Substitutions in a minibinder against a rhodanese domain-containing protein

A leucine sits on a helix of the target, directly after a proline, offering a nonpolar surface within a site that also holds several lysines and arginines. The target is a rhodanese domain-containing protein from Betaproteobacteria, and the design facing it is a helical minibinder of 89 residues. Every structure and binding outcome described here is computed rather than measured.

Target sequence: MQRAFRTLVALVVGTTLLSTALAGDKPQTPGQLAGGEVISVERGQALVAEGQAVFVDTRNPLNFGKGHVPGAMALAYREKSAYADDFDAGLDQFALERLPGDKQAPLVFYSDGPTGWKSYKAAVLAIRAGYARVYYMRGGWAQWEAAGLPVER

Starting binder sequence: MSEEEREEYRSGFRYIFEGVFRDESDIEDFLDDLDDEELAELMLYLSFKDPEFGELAERFREGEVSRAYIKRRAREFLAEKRRAERRRR

Co-folded model of the target and the binder:
Amino acid sequence: MQRAFRTLVALVVGTTLLSTALAGDKPQTPGQLAGGEVISVERGQALVAEGQAVFVDTRNPLNFGKGHVPGAMALAYREKSAYADDFDAGLDQFALERLPGDKQAPLVFYSDGPTGWKSYKAAVLAIRAGYARVYYMRGGWAQWEAAGLPVER
Amino acid sequence: MSEEEREEYRSGFRYIFEGVFRDESDIEDFLDDLDDEELAELMLYLSFKDPEFGELAERFREGEVSRAYIKRRAREFLAEKRRAERRRR
Repeated sequence: MQRAFRTLVALVVGTTLLSTALAGDKPQTPGQLAGGEVISVERGQALVAEGQAVFVDTRNPLNFGKGHVPGAMALAYREKSAYADDFDAGLDQFALERLPGDKQAPLVFYSDGPTGWKSYKAAVLAIRAGYARVYYMRGGWAQWEAAGLPVER
Repeated sequence: MSEEEREEYRSGFRYIFEGVFRDESDIEDFLDDLDDEELAELMLYLSFKDPEFGELAERFREGEVSRAYIKRRAREFLAEKRRAERRRR
């Protein structure tokens, strides 16, 4: 009789917590990038104008085709990991080997905006791979487009 | 739809077909990455070649067809278009 009571209570608590954990919208990405720098779309545009940075669009091919930052390379991040700064990169797919071989090349990662985790995760993986000049354009395509900045298709 | 919307759809449509998928695994990964809104939007892009996809977009948004069905239809279409693009090269 005592064993059944404990089992029932544990199941109820576990079910409630699981349901609550699955209910929310995507959290915003961190405002900081350890080993790199978070930049605005205005600074991103200055880097485009200078022509020295490699812009990496981590969005899916549908969104890239609708419009992207001029000169950006399409390198979609296949995201299955949680929306968290301690994400399990082993669940994801991102072809780091397609980044420029020069680890000193300035890289700018972007995705949809502050709730688009793909570019944050891509930037973290690039830093872990030894890239020395990693920028995260957190405002993403949403702020780029809203600011009326140049579009390439 | 407006002229601006039509031009946006034509641009995205060209990109999806012009060599972006290396193999059918890329097509599957692309479709798996789309949320429901993006999947419905993809159906609108495909409707430029097959008007039945326009009907599918509406039915999908209304919950009348499954996500699995929509993905199968899109995969078959994209795979055929990829094969056709490769024959021209």

That leucine is the target's L62. In the starting model, binder F30 rests against it and its neighbours N60 and P61, and binder E38 and Y45 also reach it. Binder Y15 lies against target F64, while binder D33 and E41 form salt bridges with target K118 and K66, respectively. Each variant is made from the template, meaning the best design so far, and compared with it.

The K81→Q variant is predicted to be about as good a binder as the template. Position 81 lies in the binder's fifth helix, where neither lysine nor glutamine keeps hold of the target, so the lost charge appears to matter little. The starting design remains the template.

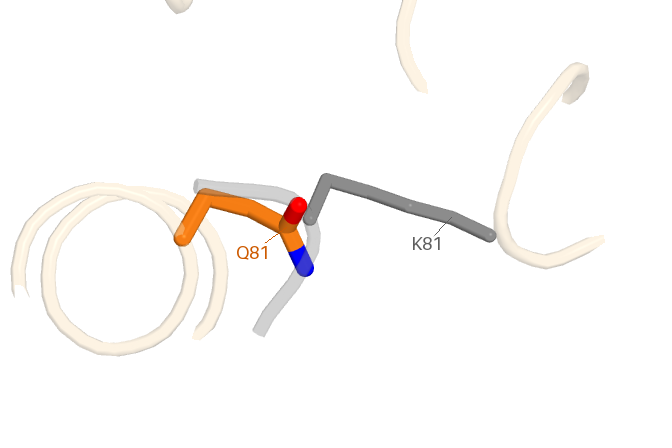
Binder substitution K81→Q, with the old side chain gray and the new one orange; target residues, blue in close-ups, are too distant to be drawn here. Here and below, any dashes link polar atoms that lie close in one sampled model; the description keeps to bonds found in a majority of the models.

With F30→I, predicted binding goes down. The phenylalanine in the binder's second helix covers target N60, P61 and L62, whereas isoleucine only grazes target R78. Binder L42 comes into contact with L62, but apparently cannot replace the broad aromatic ring. F30 stays.

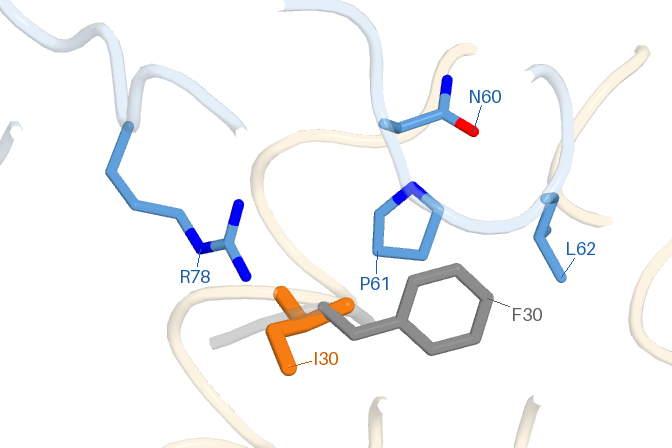
Binder substitution F30→I, with target N60, P61, L62 and R78.

Under E8→D, the modelled affinity hardly moves. The glutamate in the binder's first helix has no lasting partner on the target, while aspartate lies against target R153 and forms a salt bridge with it. An ion pair exposed to water often yields little net benefit, which may be the case here. The substitution is not carried forward.

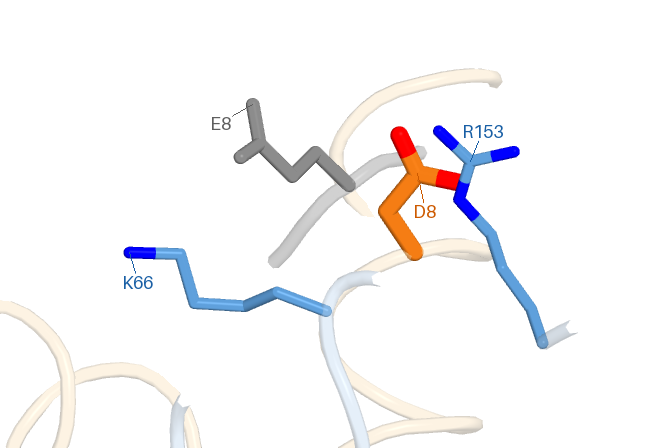
Binder substitution E8→D, with target K66 and R153.

The V20→H variant is expected to bind about as well as the template. Valine and histidine both reach from a binder loop to target P61, although the binder shifts on the target. Either side chain seems able to supply a surface for the proline ring, and the template keeps its valine.

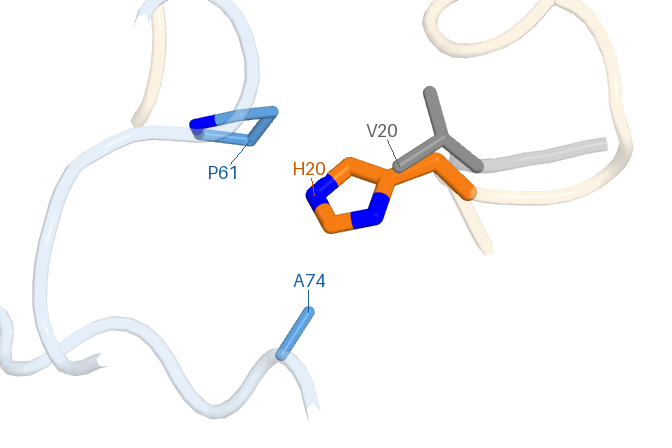
Binder substitution V20→H, with target P61 and A74.

With I16→V, predicted binding goes up sharply. Isoleucine in the first helix only brushes target L62, but valine, shorter by one carbon, settles against both P61 and L62 as the binder repositions. Binder Y9 also gains contact with L62. In exchange, binder F30 leaves P61, binder Y45 leaves L62, and binder E8 approaches the like charge of target E145. The smaller side chain plausibly lets the first helix sit more snugly on the nonpolar patch. This variant becomes the template.

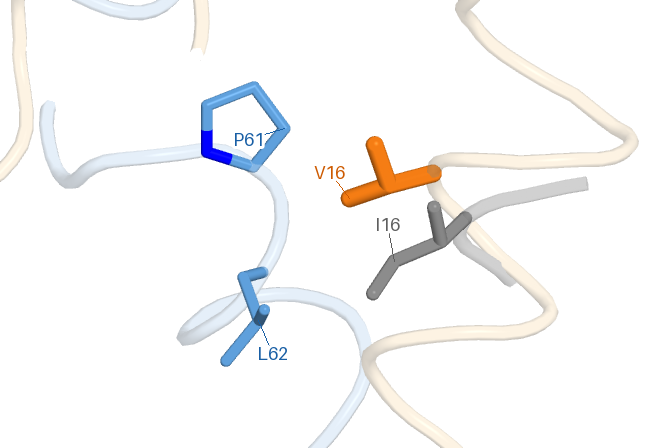
Binder substitution I16→V, with target P61 and L62.

Under S11→P, the computed affinity moves steeply downward. In the new template, this first-helix serine makes a hydrogen bond to the backbone of target G65, whereas proline holds no stable contact. The binder shifts, its E8 loses a salt bridge with target R153, and its Y9 leaves target L62. Proline has no hydroxyl and tends to disrupt helices, and either property could contribute. S11 stays.

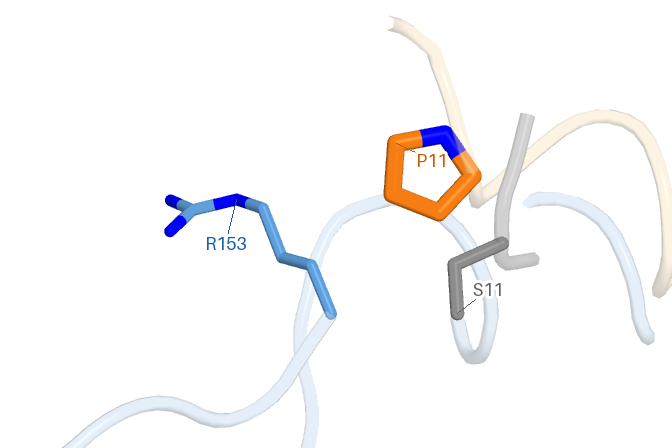
Binder substitution S11→P, with target R153 and the old binder laid onto the new pose.

The D26→E variant is predicted to be a far worse binder than the template. Neither acid at this second-helix position engages the target consistently, so direct contacts do not explain the result. The cost may come from the accompanying shift, in which binder V16 loses target L62 and binder R22 nears another positive charge, target R98. Aspartate is retained.

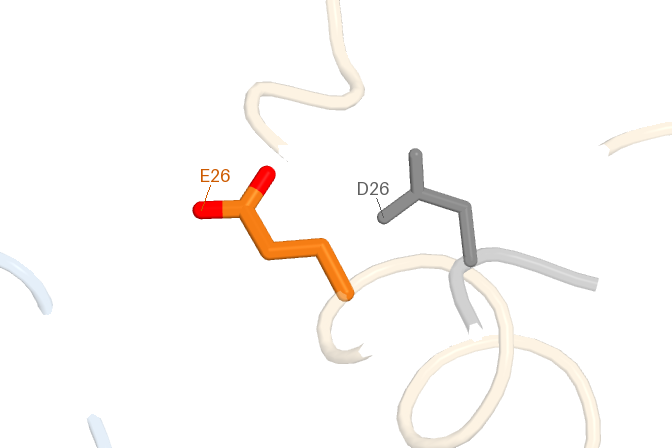
Binder substitution D26→E, with no target residue near enough to draw.

With F13→L, modelled binding falls a long way. The first-helix phenylalanine makes only glancing contact with target L62, and leucine has no settled contact at all. Binder Y9, V16 and E38 lose their contacts with target L62, P61 and N63, respectively, while binder F30, L42 and Y45 gain contacts on the nonpolar patch. The ring may therefore help position its neighbours, and it stays in the template.

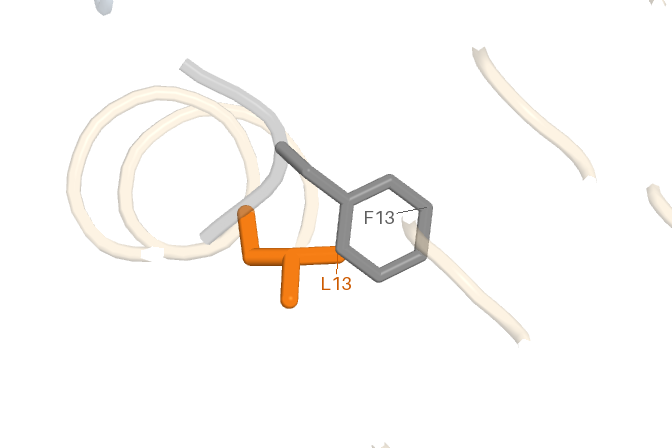
Binder substitution F13→L, with no target residue near enough to draw.

Under V16→A, the predicted affinity drops sharply. Valine fits against target P61 and L62, while alanine merely skims P61 and G65. As the binder moves, its Y9 leaves L62 and its S11 loses the hydrogen bond to G65. Together with the isoleucine result, this suggests a narrow size preference, with alanine too small to fill the space and isoleucine too large to seat well. V16 is kept.

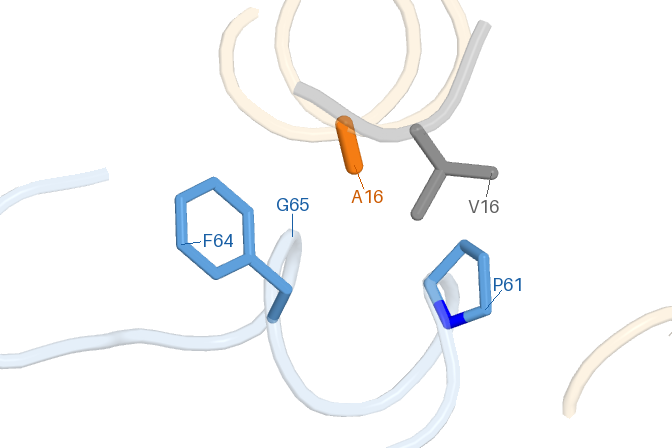
Binder substitution V16→A, with target P61, F64 and G65 and the old binder laid onto the new pose.

The D33→K variant is computed to bind far less well than the template. From the second helix, aspartate forms a hydrogen bond with target N60 and a salt bridge with target K118. Lysine gives up both and lies against target R78, and the shifted binder also loses the contacts of its Y9 with L62 and its E38 with N63. A positive charge probably suits this basic part of the target poorly. D33 stays.

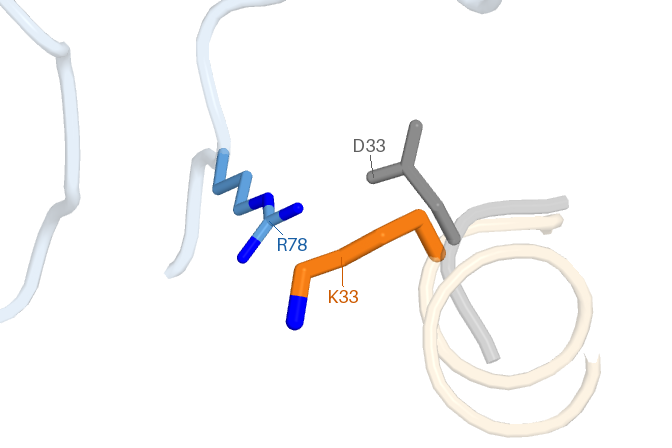
Binder substitution D33→K, with target R78 and the old binder laid onto the new pose.

With F13→M, predicted binding goes down by a wide margin. Methionine does not maintain the ring's light touch on target L62, the binder shifts, and its Y9 again comes away from L62. Since leucine and methionine are both nonpolar, hydrophobicity alone seems insufficient at position 13, and the ring's shape or bulk may be what counts. The template is unchanged.

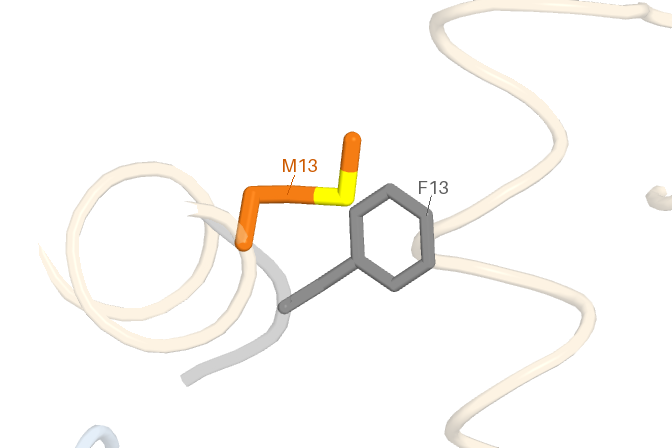
Binder substitution F13→M, with no target residue near enough to draw.

Under S11→E, the expected affinity moves far downward. The hydrogen bond to the target's G65 backbone disappears, and glutamate makes only faint contact with target R153. A charged carboxylate cannot donate a hydrogen bond as serine does, and its longer reach may also fit badly so close to the target's main chain. Serine is retained.

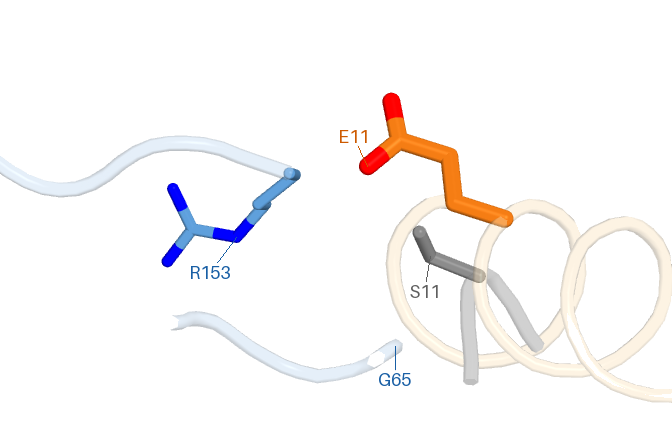
Binder substitution S11→E, with target G65 and R153.

The L46→A variant is predicted to be a better binder than the template. Neither residue at this third-helix position has a persistent target contact, so the effect is presumably indirect. Binder E8, F13 and V20 now rest against target K66, L62 and P61, respectively. Binder E38 loses its hydrogen bond to target N63 but also escapes the like charge of target D112. Removing bulk may let the binder's helices settle more favorably around the site. This variant, which also carries V16, becomes the template.

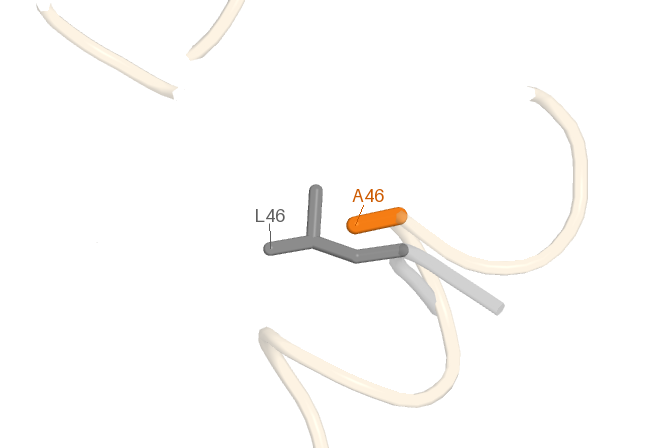
Binder substitution L46→A, with the old binder laid onto the new pose and no target residue near enough to draw.

With S25→E, computed binding falls steeply. The second-helix serine makes a hydrogen bond to target R78, while glutamate finds no regular partner despite its complementary charge. Binder E41 gains a salt bridge with target K66, but binder E8 loses its bridge with R153 and binder Y9 leaves L62. Side-chain length seems to matter more than charge here, and S25 stays.

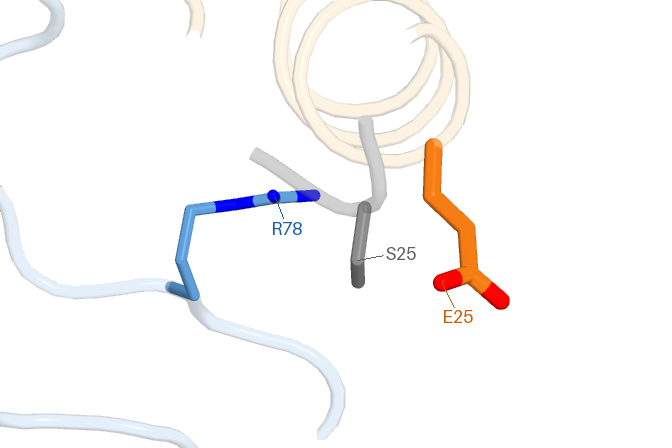
Binder substitution S25→E, with target R78.

Under S11→P, now made in the template carrying A46, the predicted affinity again moves sharply downward. Proline leans on target R153 this time, but the hydrogen bond to G65 is gone, and binder E8 loses both K66 and R153 on the target. New contacts from binder E41 and Y45 do not compensate. Every replacement tried at position 11 removes the same backbone hydrogen bond, which supports the inference that it matters. The substitution is not kept.

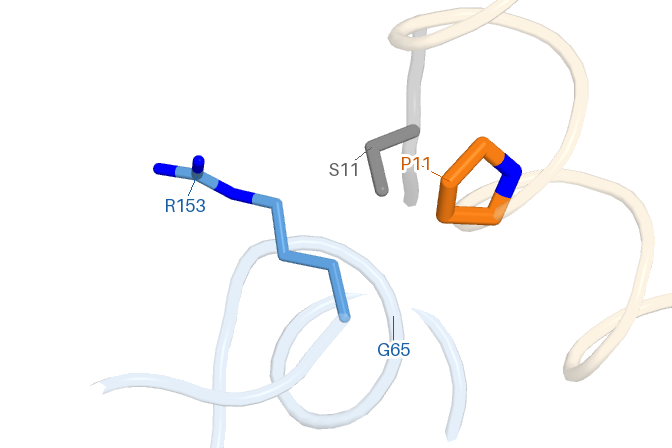
Binder substitution S11→P, with target G65 and R153.

The best design overall is I16→V + L46→A, which is predicted to bind far better than the starting design and has a confidently modelled interface.

Final binder sequence: MSEEEREEYRSGFRYVFEGVFRDESDIEDFLDDLDDEELAELMLYASFKDPEFGELAERFREGEVSRAYIKRRAREFLAEKRRAERRRR

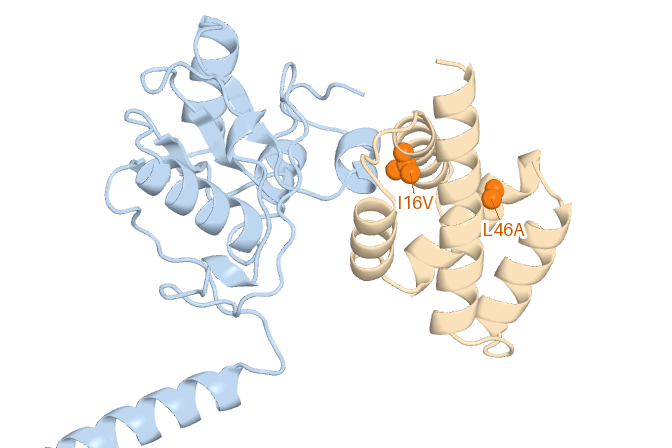
The whole final complex, with the target pale blue, the binder pale orange and the side chains from I16→V + L46→A as orange spheres.

The predictions favor a binder that surrounds target P61 and L62 with closely fitted, mostly nonpolar side chains. In the final design these are binder Y9, F13, Y15, V16, V20, F30 and L34, with E38 also touching L62. Among the residues tried, valine suits position 16 best and phenylalanine suits positions 13 and 30, while position 20 accepts histidine as well as valine in the starting design. Alanine is preferred to leucine at position 46, outside the direct contacts.

Around that patch, the models favor short polar side chains: binder S11 for the target's G65 backbone, binder S25, D26 and D29 for target R78, and binder D33 for target N60 and K118. They argue against proline or glutamate at position 11, glutamate at 25 or 26, lysine at 33, and trading the rings at 13 and 30 for the nonaromatic side chains tried. A new salt bridge alone does not ensure better predicted binding, and a close fit at the proline and leucine appears to count for more.